The target is a YafQ family toxin from a type II toxin-antitoxin system of Bacteroidales.

Target sequence: MKEIRKTSQFKKDYKRFKNDKEFIATLMGIVKLLAEGNQIPEEYNPHPLKGNWKNFMECHVENDTLLIWFDKENDRIELVRLGSHSELFGKGRKR

Starting nanobody, numbered sequentially along the chain: QVQLQESGGGLVQAGGSLRLSCAASGITISRNLLAWYRQTPGKQRERIAIINYFHITFYVDSVKGRFTISRDDAKNTMYLQMNSLIPEDTAVYYCNLILRRGGGRERFWGRGTQVTVSS

Predicted complex (target, then binder):
């Protein structure tokens, strides 16, 4: 099992979703797969980011809500951001 | 065609137990969210428990510690174990499957099963 760490910004991002228990159940399922080192199903479109986010990973939890994480050496996963495409990247980036 | 069929409802005395089942056909429950709802006349249908495909669960406070949601993906069936029943638990209970489609949520409902708790 990999260790799951959460950034301060992820914790802030998370607050607005915490009462949507269906969303949270899906998110916790994805996080559990990350902790186990298992593949996230392709329906969530997991992939590496480019540009300023090089070496970060993302997937689509639901609709345009993205989870961004960093897969660190030493069996650690850092959850970095949770939010819409425009919130996380600003104008002009698609995905 | 997707169908969800609840069973196990009925009349029970306060303090008693019931186990509800929800059998799915036309769709696998694997990798999908499952929930139990209940409804009393004149009120909105209330979600009382959720389980994800890793068996991570959430409950509303009114049933926490008394009800247990579970799933058996091999049998394509979800369960609700209801213990320490009180008259306020009297309701029609519905199973709900939440499918990820187009990135959003698509819902399928059972027809409901009546649970009546007498004092």
């Amino acid at each position: 099992m990999k260790e799951i760490r959460k950034t301060s910004q992820f914790k802030k991002d998370y607050k607005r979703f915490k009462n949507d228990k269906e969303f949270i159940a899906t998110l916790m399922g994805i996080v559990k797969l990350l902790a186990e080192g298992n593949q996230i199903p392709e329906e969530y479109n997991p992939h590496p980011l480019k540009g300023n986010w090089k070496n970060f990973m993302e997937c689509h939890v639901e609709n345009d809500t993205l989870l961004i994480w960093f897969d660190k050496e030493n069996d650690r996963i850092e959850l970095v951001r949770l939010g819409s495409h425009s919130e996380l990247f600003g104008k002009g980036r698609k995905r | 065609q997707v169908q969800l069929q609840e069973s196990g409802g009925g009349l029970v005395q306060a303090g008693g137990s019931l186990r509800l089942s929800c059998a799915a056909s036309g769709i696998t429950i694997s990798r999908n969210l499952l929930a139990w709802y209940r409804q009393t006349p004149g009120k909105q249908r209330e979600r009382i428990a959720i389980i994800n495909y890793f068996h991570i669960t959430f409950y509303v406070d009114s049933v926490k510690g008394r009800f247990t949601i579970s799933r058996d993906d091999a049998k394509n069936t979800m369960y609700l174990q209801m213990n320490s029943l009180i008259p306020e638990d009297t309701a029609v209970y519905y199973c709900n499957l939440i499918l990820r489609r187009g990135g959003g949520r698509e819902r399928f409902w059972g027809r409901g099963t009546q649970v009546t708790v007498s004092s």

All structures and binding outcomes here are computed predictions, so experiments might show something different.

Problem: Is the L33→S variant, mutated in the binder's CDR1, predicted to out-bind the starting design, the first baseline?

Solution: No, it falls far short. L33 lies against the target's E22, and with serine there the binder has no reliable modelled position. Leucine probably covers the carbon stem of that glutamate in a way that small, polar serine cannot. L33 stays.

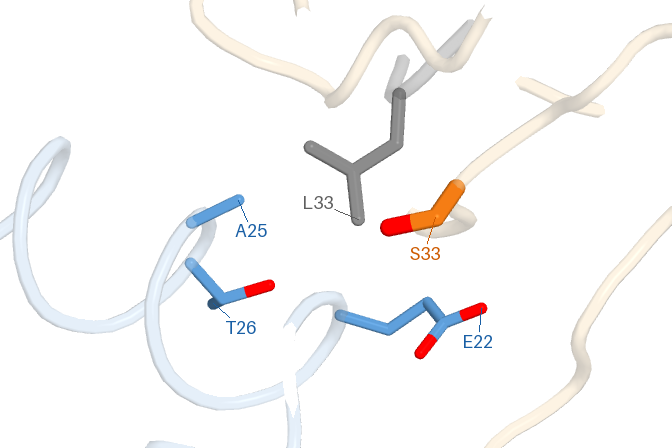
L33→S near target E22, A25 and T26, with the old side chain gray, the new one orange and target residues blue. The close-ups each come from a single predicted structure, whose polar contacts are dashed; only those that persist from model to model count as bonds in the text.

Problem: Does F58→E in CDR2 make the modelled binder stickier?

Solution: No, less sticky. F58 rests on the target's helical A25 and M28, whereas glutamate only grazes target K21. Binder R47 and I50 also lose packing against target E22 and K21, respectively. A charged group seems a poor substitute for a ring on this nonpolar patch, and F58 stays.

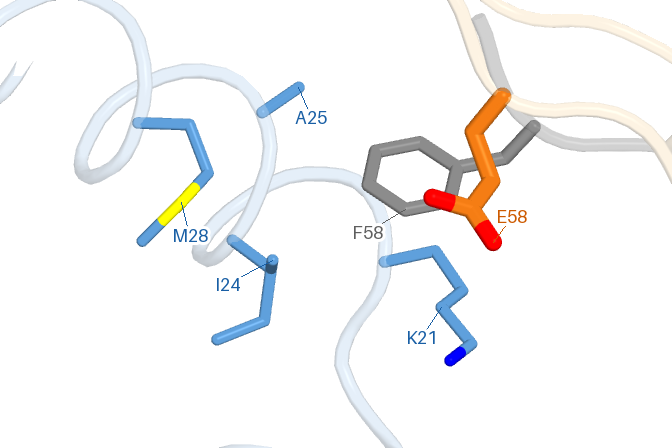
F58→E beside target K21, I24, A25 and M28.

Problem: What is the predicted net effect on binding of Y53→L in CDR2 with R100→K in CDR3?

Solution: A net loss. R100 hydrogen-bonds to the target backbone at E43, H60 and V61. Lysine packs against target Y44, V61 and E62 but keeps only the H60 bond, while binder position 53 makes marginal contact before and after. Losing arginine's broad, hydrogen-donating tip is a plausible cause, though the mutations are not separated here. Neither is kept.

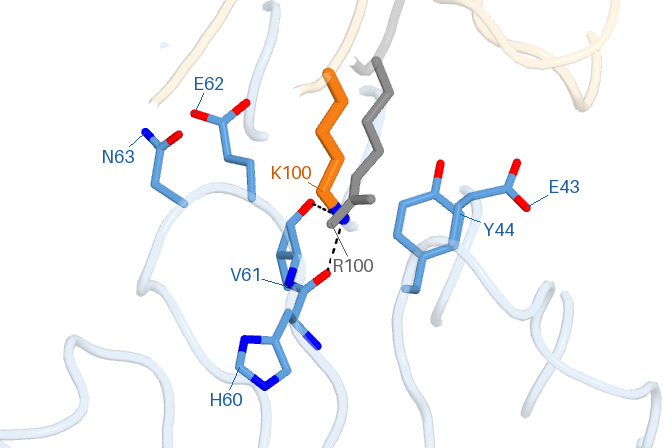
R100→K among target E43, Y44, H60, V61 and E62.

Problem: Is the F54→M variant, mutated in CDR2, expected to be a stronger binder?

Solution: Yes, stronger. Methionine keeps phenylalanine's contacts with target G29, K32 and L33, and its backbone adds a hydrogen bond to K32. Binder Y53 now packs against target L33, and binder I56 against target K32. A flexible nonpolar chain may let the loop settle more closely on the helix. F54→M joins the baseline.

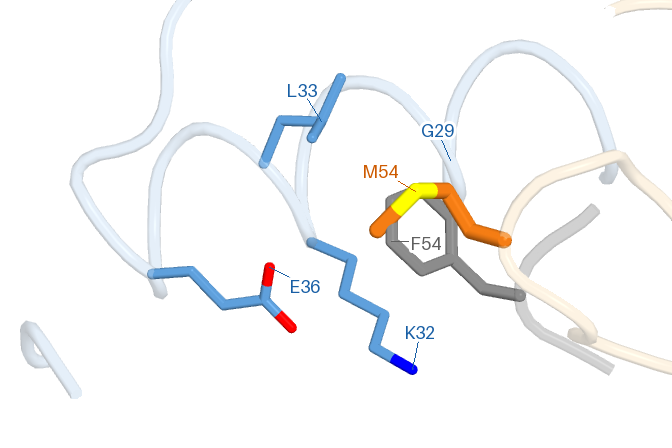
F54→M beside target G29, K32, L33 and E36.

Problem: Can the R31→N variant, mutated in CDR1, out-bind this baseline in the predictions?

Solution: No, it ties. R31 lies on target P41 and forms a salt bridge with E43, which asparagine only brushes. Binder Y53 meanwhile trades packing on target L33 for a hydrogen bond to the target backbone at I30. Either the salt bridge contributes little or the rearrangement offsets its loss. R31 stays.

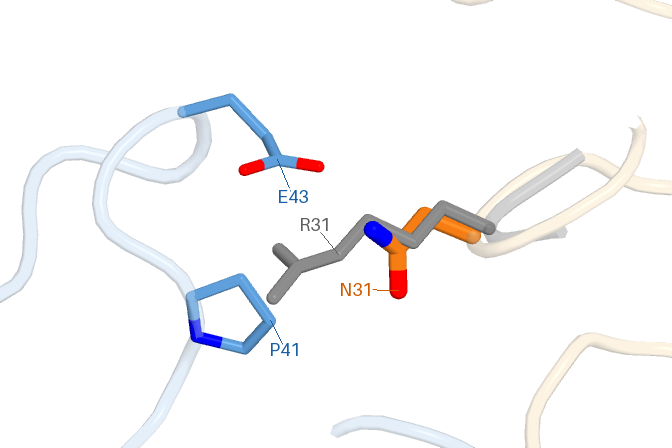
R31→N near target P41 and E43.

Problem: Is G104→R in CDR3 predicted to make the binder stickier?

Solution: No, about equally sticky. The glycine backbone hydrogen-bonds to N63 in a target loop, while arginine makes only glancing contact there. That bond appears dispensable, and the added positive charge finds no acidic partner. The baseline is unchanged.

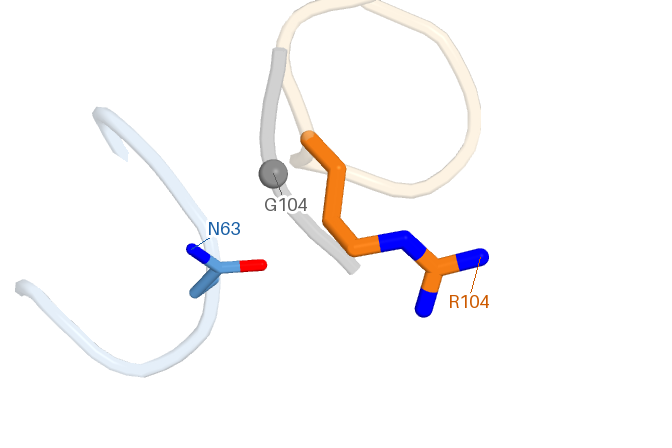
G104→R next to target N63.

Problem: What is the net effect on computed binding when CDR1 takes R31→Y?

Solution: Essentially none. Tyrosine packs against target P41 and E43, replacing arginine's salt bridge to E43 with surface contact. Binder L33 gains contact with target A25, and binder G104 loses its bond to target N63. Position 31 does not seem to need a charge, but the baseline keeps arginine.

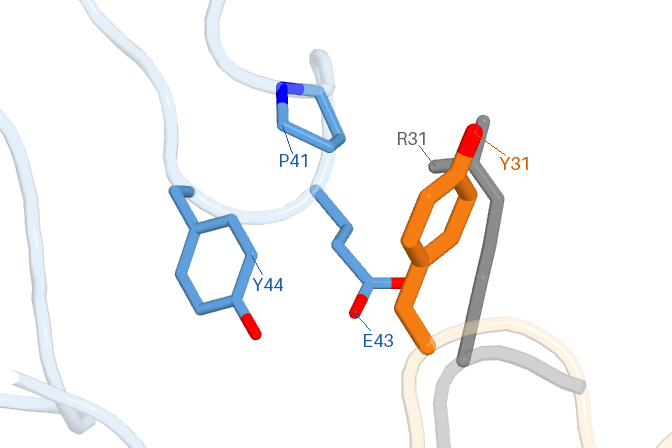
R31→Y with target P41, E43 and Y44.

Problem: Is the variant with F58→R in CDR2 and G102→F in CDR3 a stronger binder, as modelled?

Solution: No, it is much weaker. In the baseline, F58 covers target I24 and A25, and G102 skims target N63. The variant has no dependable placement, so its contacts are unknown. A charge on the nonpolar patch would echo F58→E, but a bulky ring could also disturb CDR3. Both mutations are dropped.

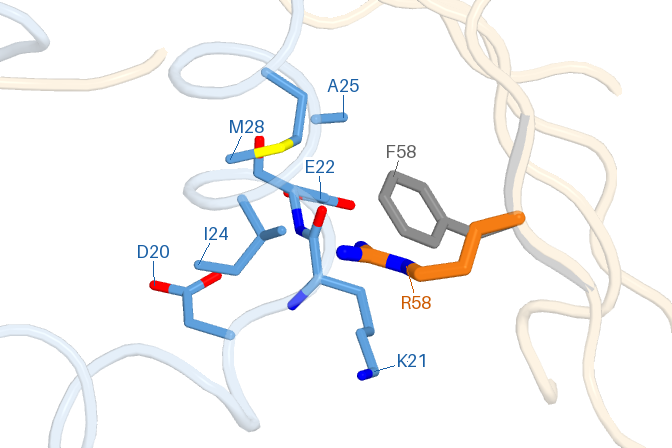
F58→R, with the variant laid onto the earlier design's pose, near target K21, I24, A25 and M28.

Problem: Is the CDR3 variant with R105→N and R107→P expected to out-bind the baseline?

Solution: No, it falls far short. R105 forms salt bridges with target D20, E22 and E62, and R107 with E22. After the mutations, no convincing complex emerges. Removing positive charge opposite this acidic cluster is a likely cause, although proline may also bend the loop. Both arginines stay.

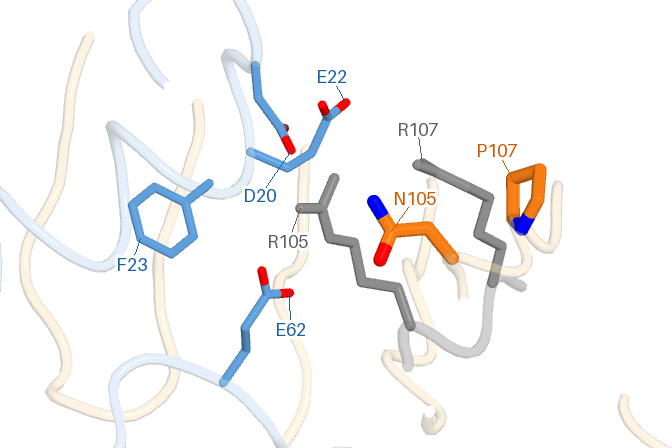
R105→N and R107→P with target D20, E22, F23 and E62.

Problem: Does Y53→M in CDR2 make the binder stickier in the predictions?

Solution: Yes, stickier. Tyrosine lies against target L33 and Y44, whereas methionine sits on target G29. Binder L33 gains contact with target A25, and binder R31 leaves target P41. Glycine has no side chain, so G29 leaves a hollow on the helix that methionine may fill more easily than a rigid ring. Y53→M is carried forward.

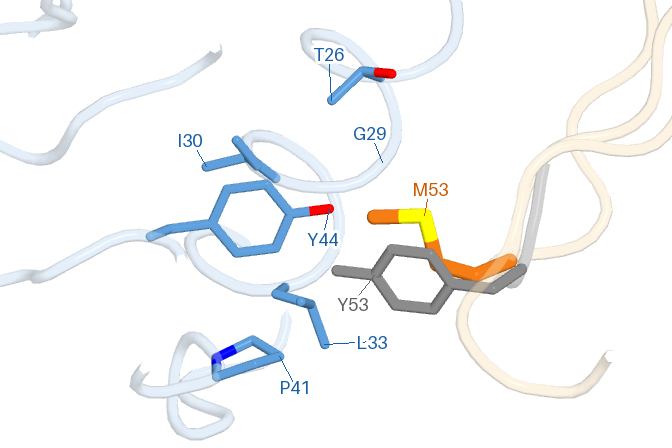
Y53→M among target G29, I30, L33, P41 and Y44.

Problem: What net effect on binding is predicted for R31→N in CDR1 with N52→S in CDR2?

Solution: No appreciable effect. N31 replaces the salt bridge to target E43 with a hydrogen bond, packs against target P41 and bonds through its backbone to target Y44. S52 preserves asparagine's packing on target A25 and its bond to that backbone. Binder M53 gains packing while binder L33, I56 and I98 lose some, so the changes may cancel. Neither mutation is kept.

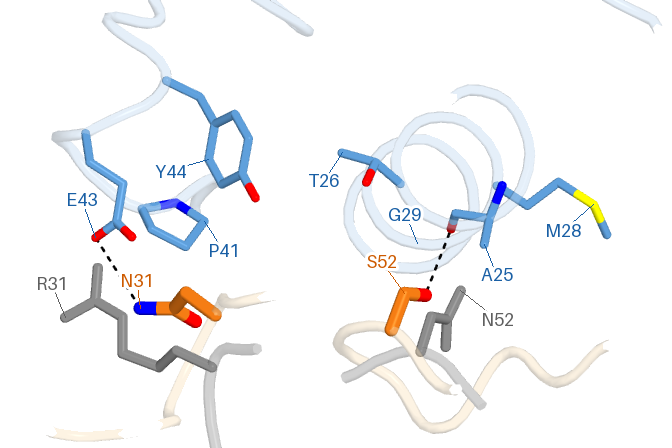
N52→S and R31→N with target A25, P41, E43 and Y44.

Problem: Is the variant with L33→N in CDR1 and G103→Y in CDR3 predicted to bind more strongly?

Solution: No, far more weakly. Asparagine hydrogen-bonds to target T26 but gives up leucine's packing on E22 and A25. Y103 still bonds through its backbone to target N63, and binder M53 shifts from target G29 to Y44. Together with L33→S, this suggests that binder position 33 needs a nonpolar side chain, though tyrosine may share the blame. The baseline stands.

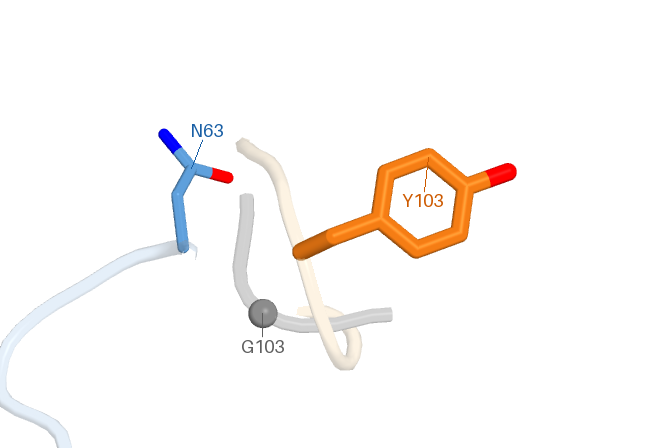
G103→Y next to target N63.

Problem: Can the I56→S variant, mutated in CDR2, out-bind the baseline in the model?

Solution: No, it falls short by a wide margin. Isoleucine packs against target M28 and K32, while serine scarcely reaches K32. Binder F58 also loses target I24, and binder G103 its bond to target N63. The branched hydrocarbon probably seals the nonpolar contact between CDR2 and the helix, where serine would leave a gap. I56 stays.

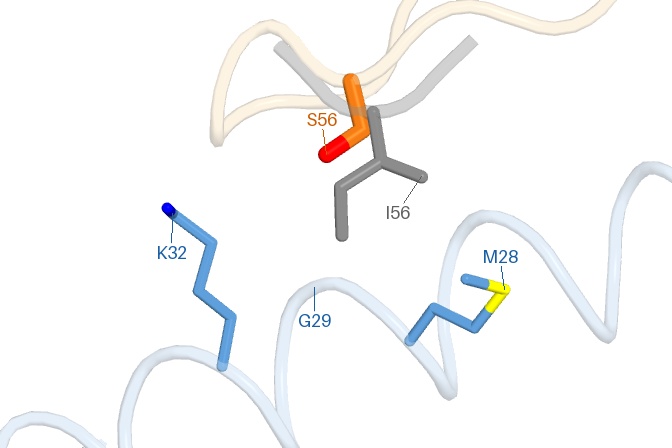
I56→S beside target M28, G29 and K32.

Problem: With M53 now in the baseline, is R31→N alone expected to make the binder stickier?

Solution: No, about equally sticky. In place of the salt bridge, asparagine packs against target P41 and E43, hydrogen-bonds to E43 and bonds through its backbone to target Y44. Binder M53 gains target I30 and Y44. Binder F58 and G103 lose the same contacts as with I56→S, which suggests those losses alone do not explain that result. R31 remains.

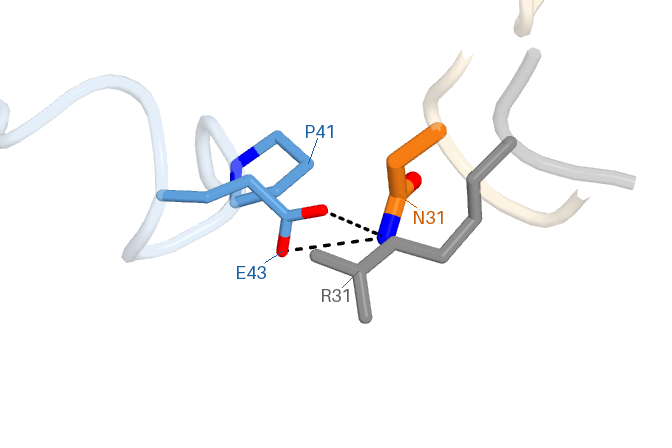
R31→N beside target P41 and E43.

Problem: What is the net effect of R100→L in CDR3 on predicted binding?

Solution: A net loss. Arginine lies on target Y44 and bonds to the target backbone at E43 in a helix and at H60 and V61 in a strand. Leucine touches target T26 instead, and binder G103 loses its bond to target N63. A hydrocarbon side chain cannot donate hydrogen bonds, which probably explains the cost. R100 stays.

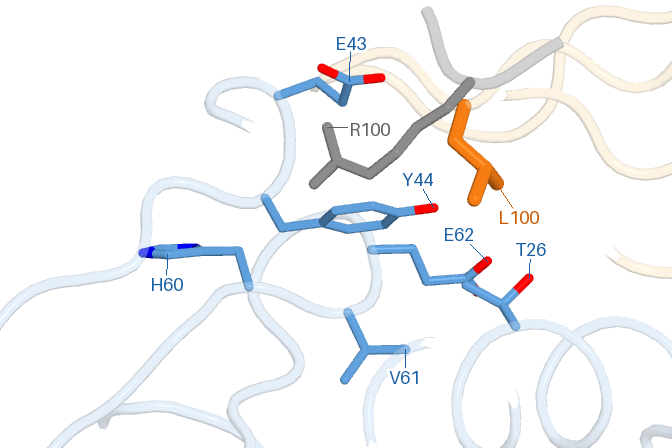
R100→L among target T26, E43, Y44, H60 and V61.

Problem: Is the CDR3 variant with R100→S and R107→W computed to be a stronger binder?

Solution: No, it is far weaker. No trustworthy bound arrangement is found. Serine is likely too short to replace R100's bonds to the target backbone, and tryptophan cannot form R107's salt bridge with target E22. Either loss or both could be responsible, and neither mutation is kept.

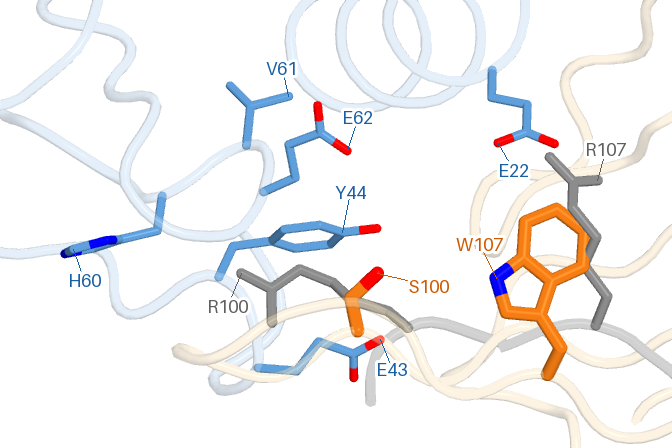
R100→S and R107→W with target E22, E43, H60 and V61.

Problem: Is the variant with N52→A in CDR2 and G102→A in CDR3 predicted to out-bind the baseline?

Solution: Yes, it is. A52 still packs against target A25, without asparagine's hydrogen bond, and the A102 backbone bonds to target N63, which glycine only brushed. Binder M53 gains target I30 and L33, and binder R31 regains target P41, while binder L33, I56 and I98 shed some packing. A smaller residue 52 may ease the fit, or A102 may steady CDR3, but neither can be credited alone. Both enter the baseline.

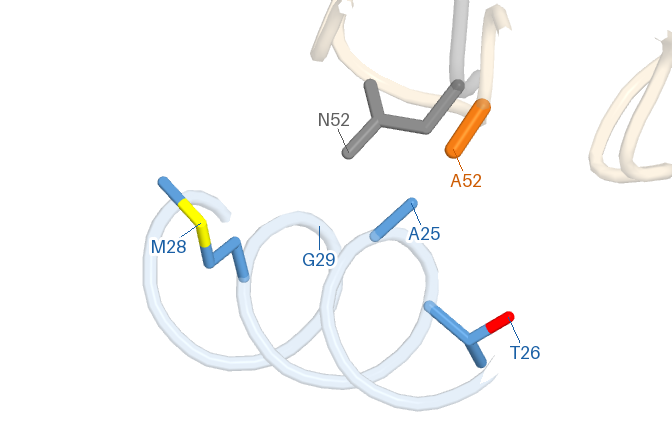
N52→A beside target A25, T26, M28 and G29.

Problem: Do A102→I and R105→P in CDR3 make the modelled binder stickier?

Solution: No, much less sticky. I102 loses alanine's backbone bond and makes no lasting target contact. P105 rests on target N63 instead of pairing with D20, E22 and E62, and binder R100 loses its bonds to target E43 and H60. Lost charge pairing and a reshaped loop may both contribute. A102 and R105 stay.

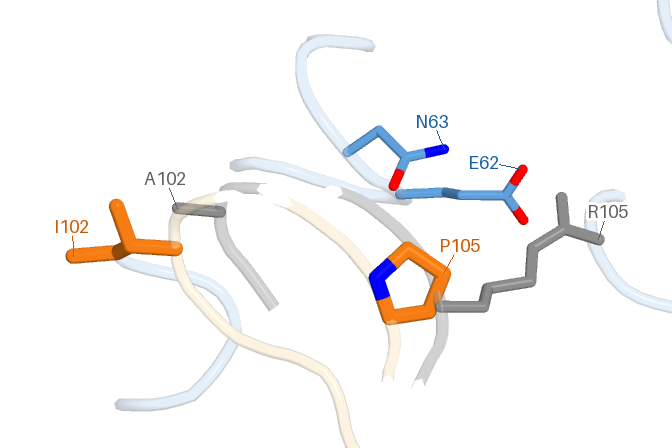
R105→P and A102→I, with the old binder laid onto the new pose, near target E62 and N63.

Problem: What net effect on binding is expected from I98→N in CDR3?

Solution: A net loss. Both side chains only graze target E22, so the contacts do not explain the result. Isoleucine might support the binder's own loop structure, but that is conjecture. I98 stays.

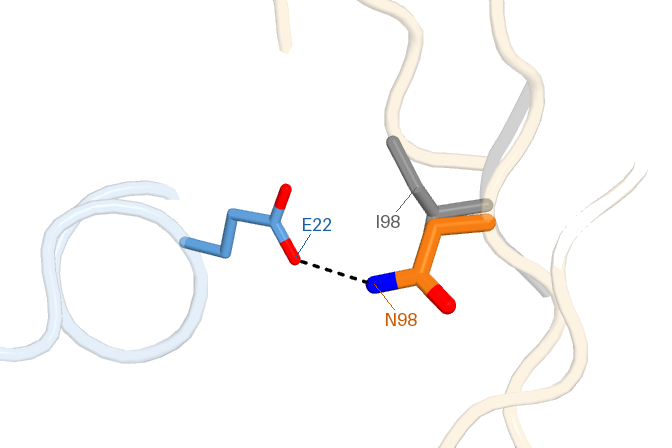
I98→N near target E22.

The best design carries N52→A, Y53→M, F54→M and G102→A. It is predicted to bind far better than the starting nanobody, and its interface is modelled with confidence.

Final sequence: QVQLQESGGGLVQAGGSLRLSCAASGITISRNLLAWYRQTPGKQRERIAIIAMMHITFYVDSVKGRFTISRDDAKNTMYLQMNSLIPEDTAVYYCNLILRRAGGRERFWGRGTQVTVSS

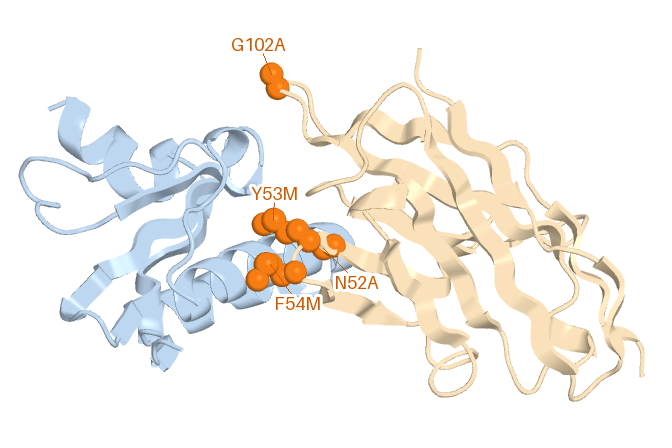
The final complex, with the target pale blue, the binder pale orange and the side chains that differ from the start as orange spheres.

Against this target, the predictions favor a nonpolar CDR2 along the helix from target I24 to L33. That means flexible methionines at binder positions 53 and 54, around target G29, and binder I56 and F58 over target A25 and M28. Alanines at binder positions 52 and 102 are favored as a pair.

They also favor arginines in CDR3: R100 to hydrogen-bond to the target backbone at E43, H60 and V61, and R105 and R107 to face the target's acidic cluster of D20, E22 and E62. Target E22 is further enclosed by binder L33, I50 and framework R47, with binder I98 nearby.

Binder positions 31 and 104 tolerate the replacements tried, without predicted gain. The changes to avoid, by these predictions, are polar or charged residues at binder positions 33, 56, 58 and 98, and replacement of the arginines at 100, 105 and 107, although the evidence for the last two comes only from paired mutations.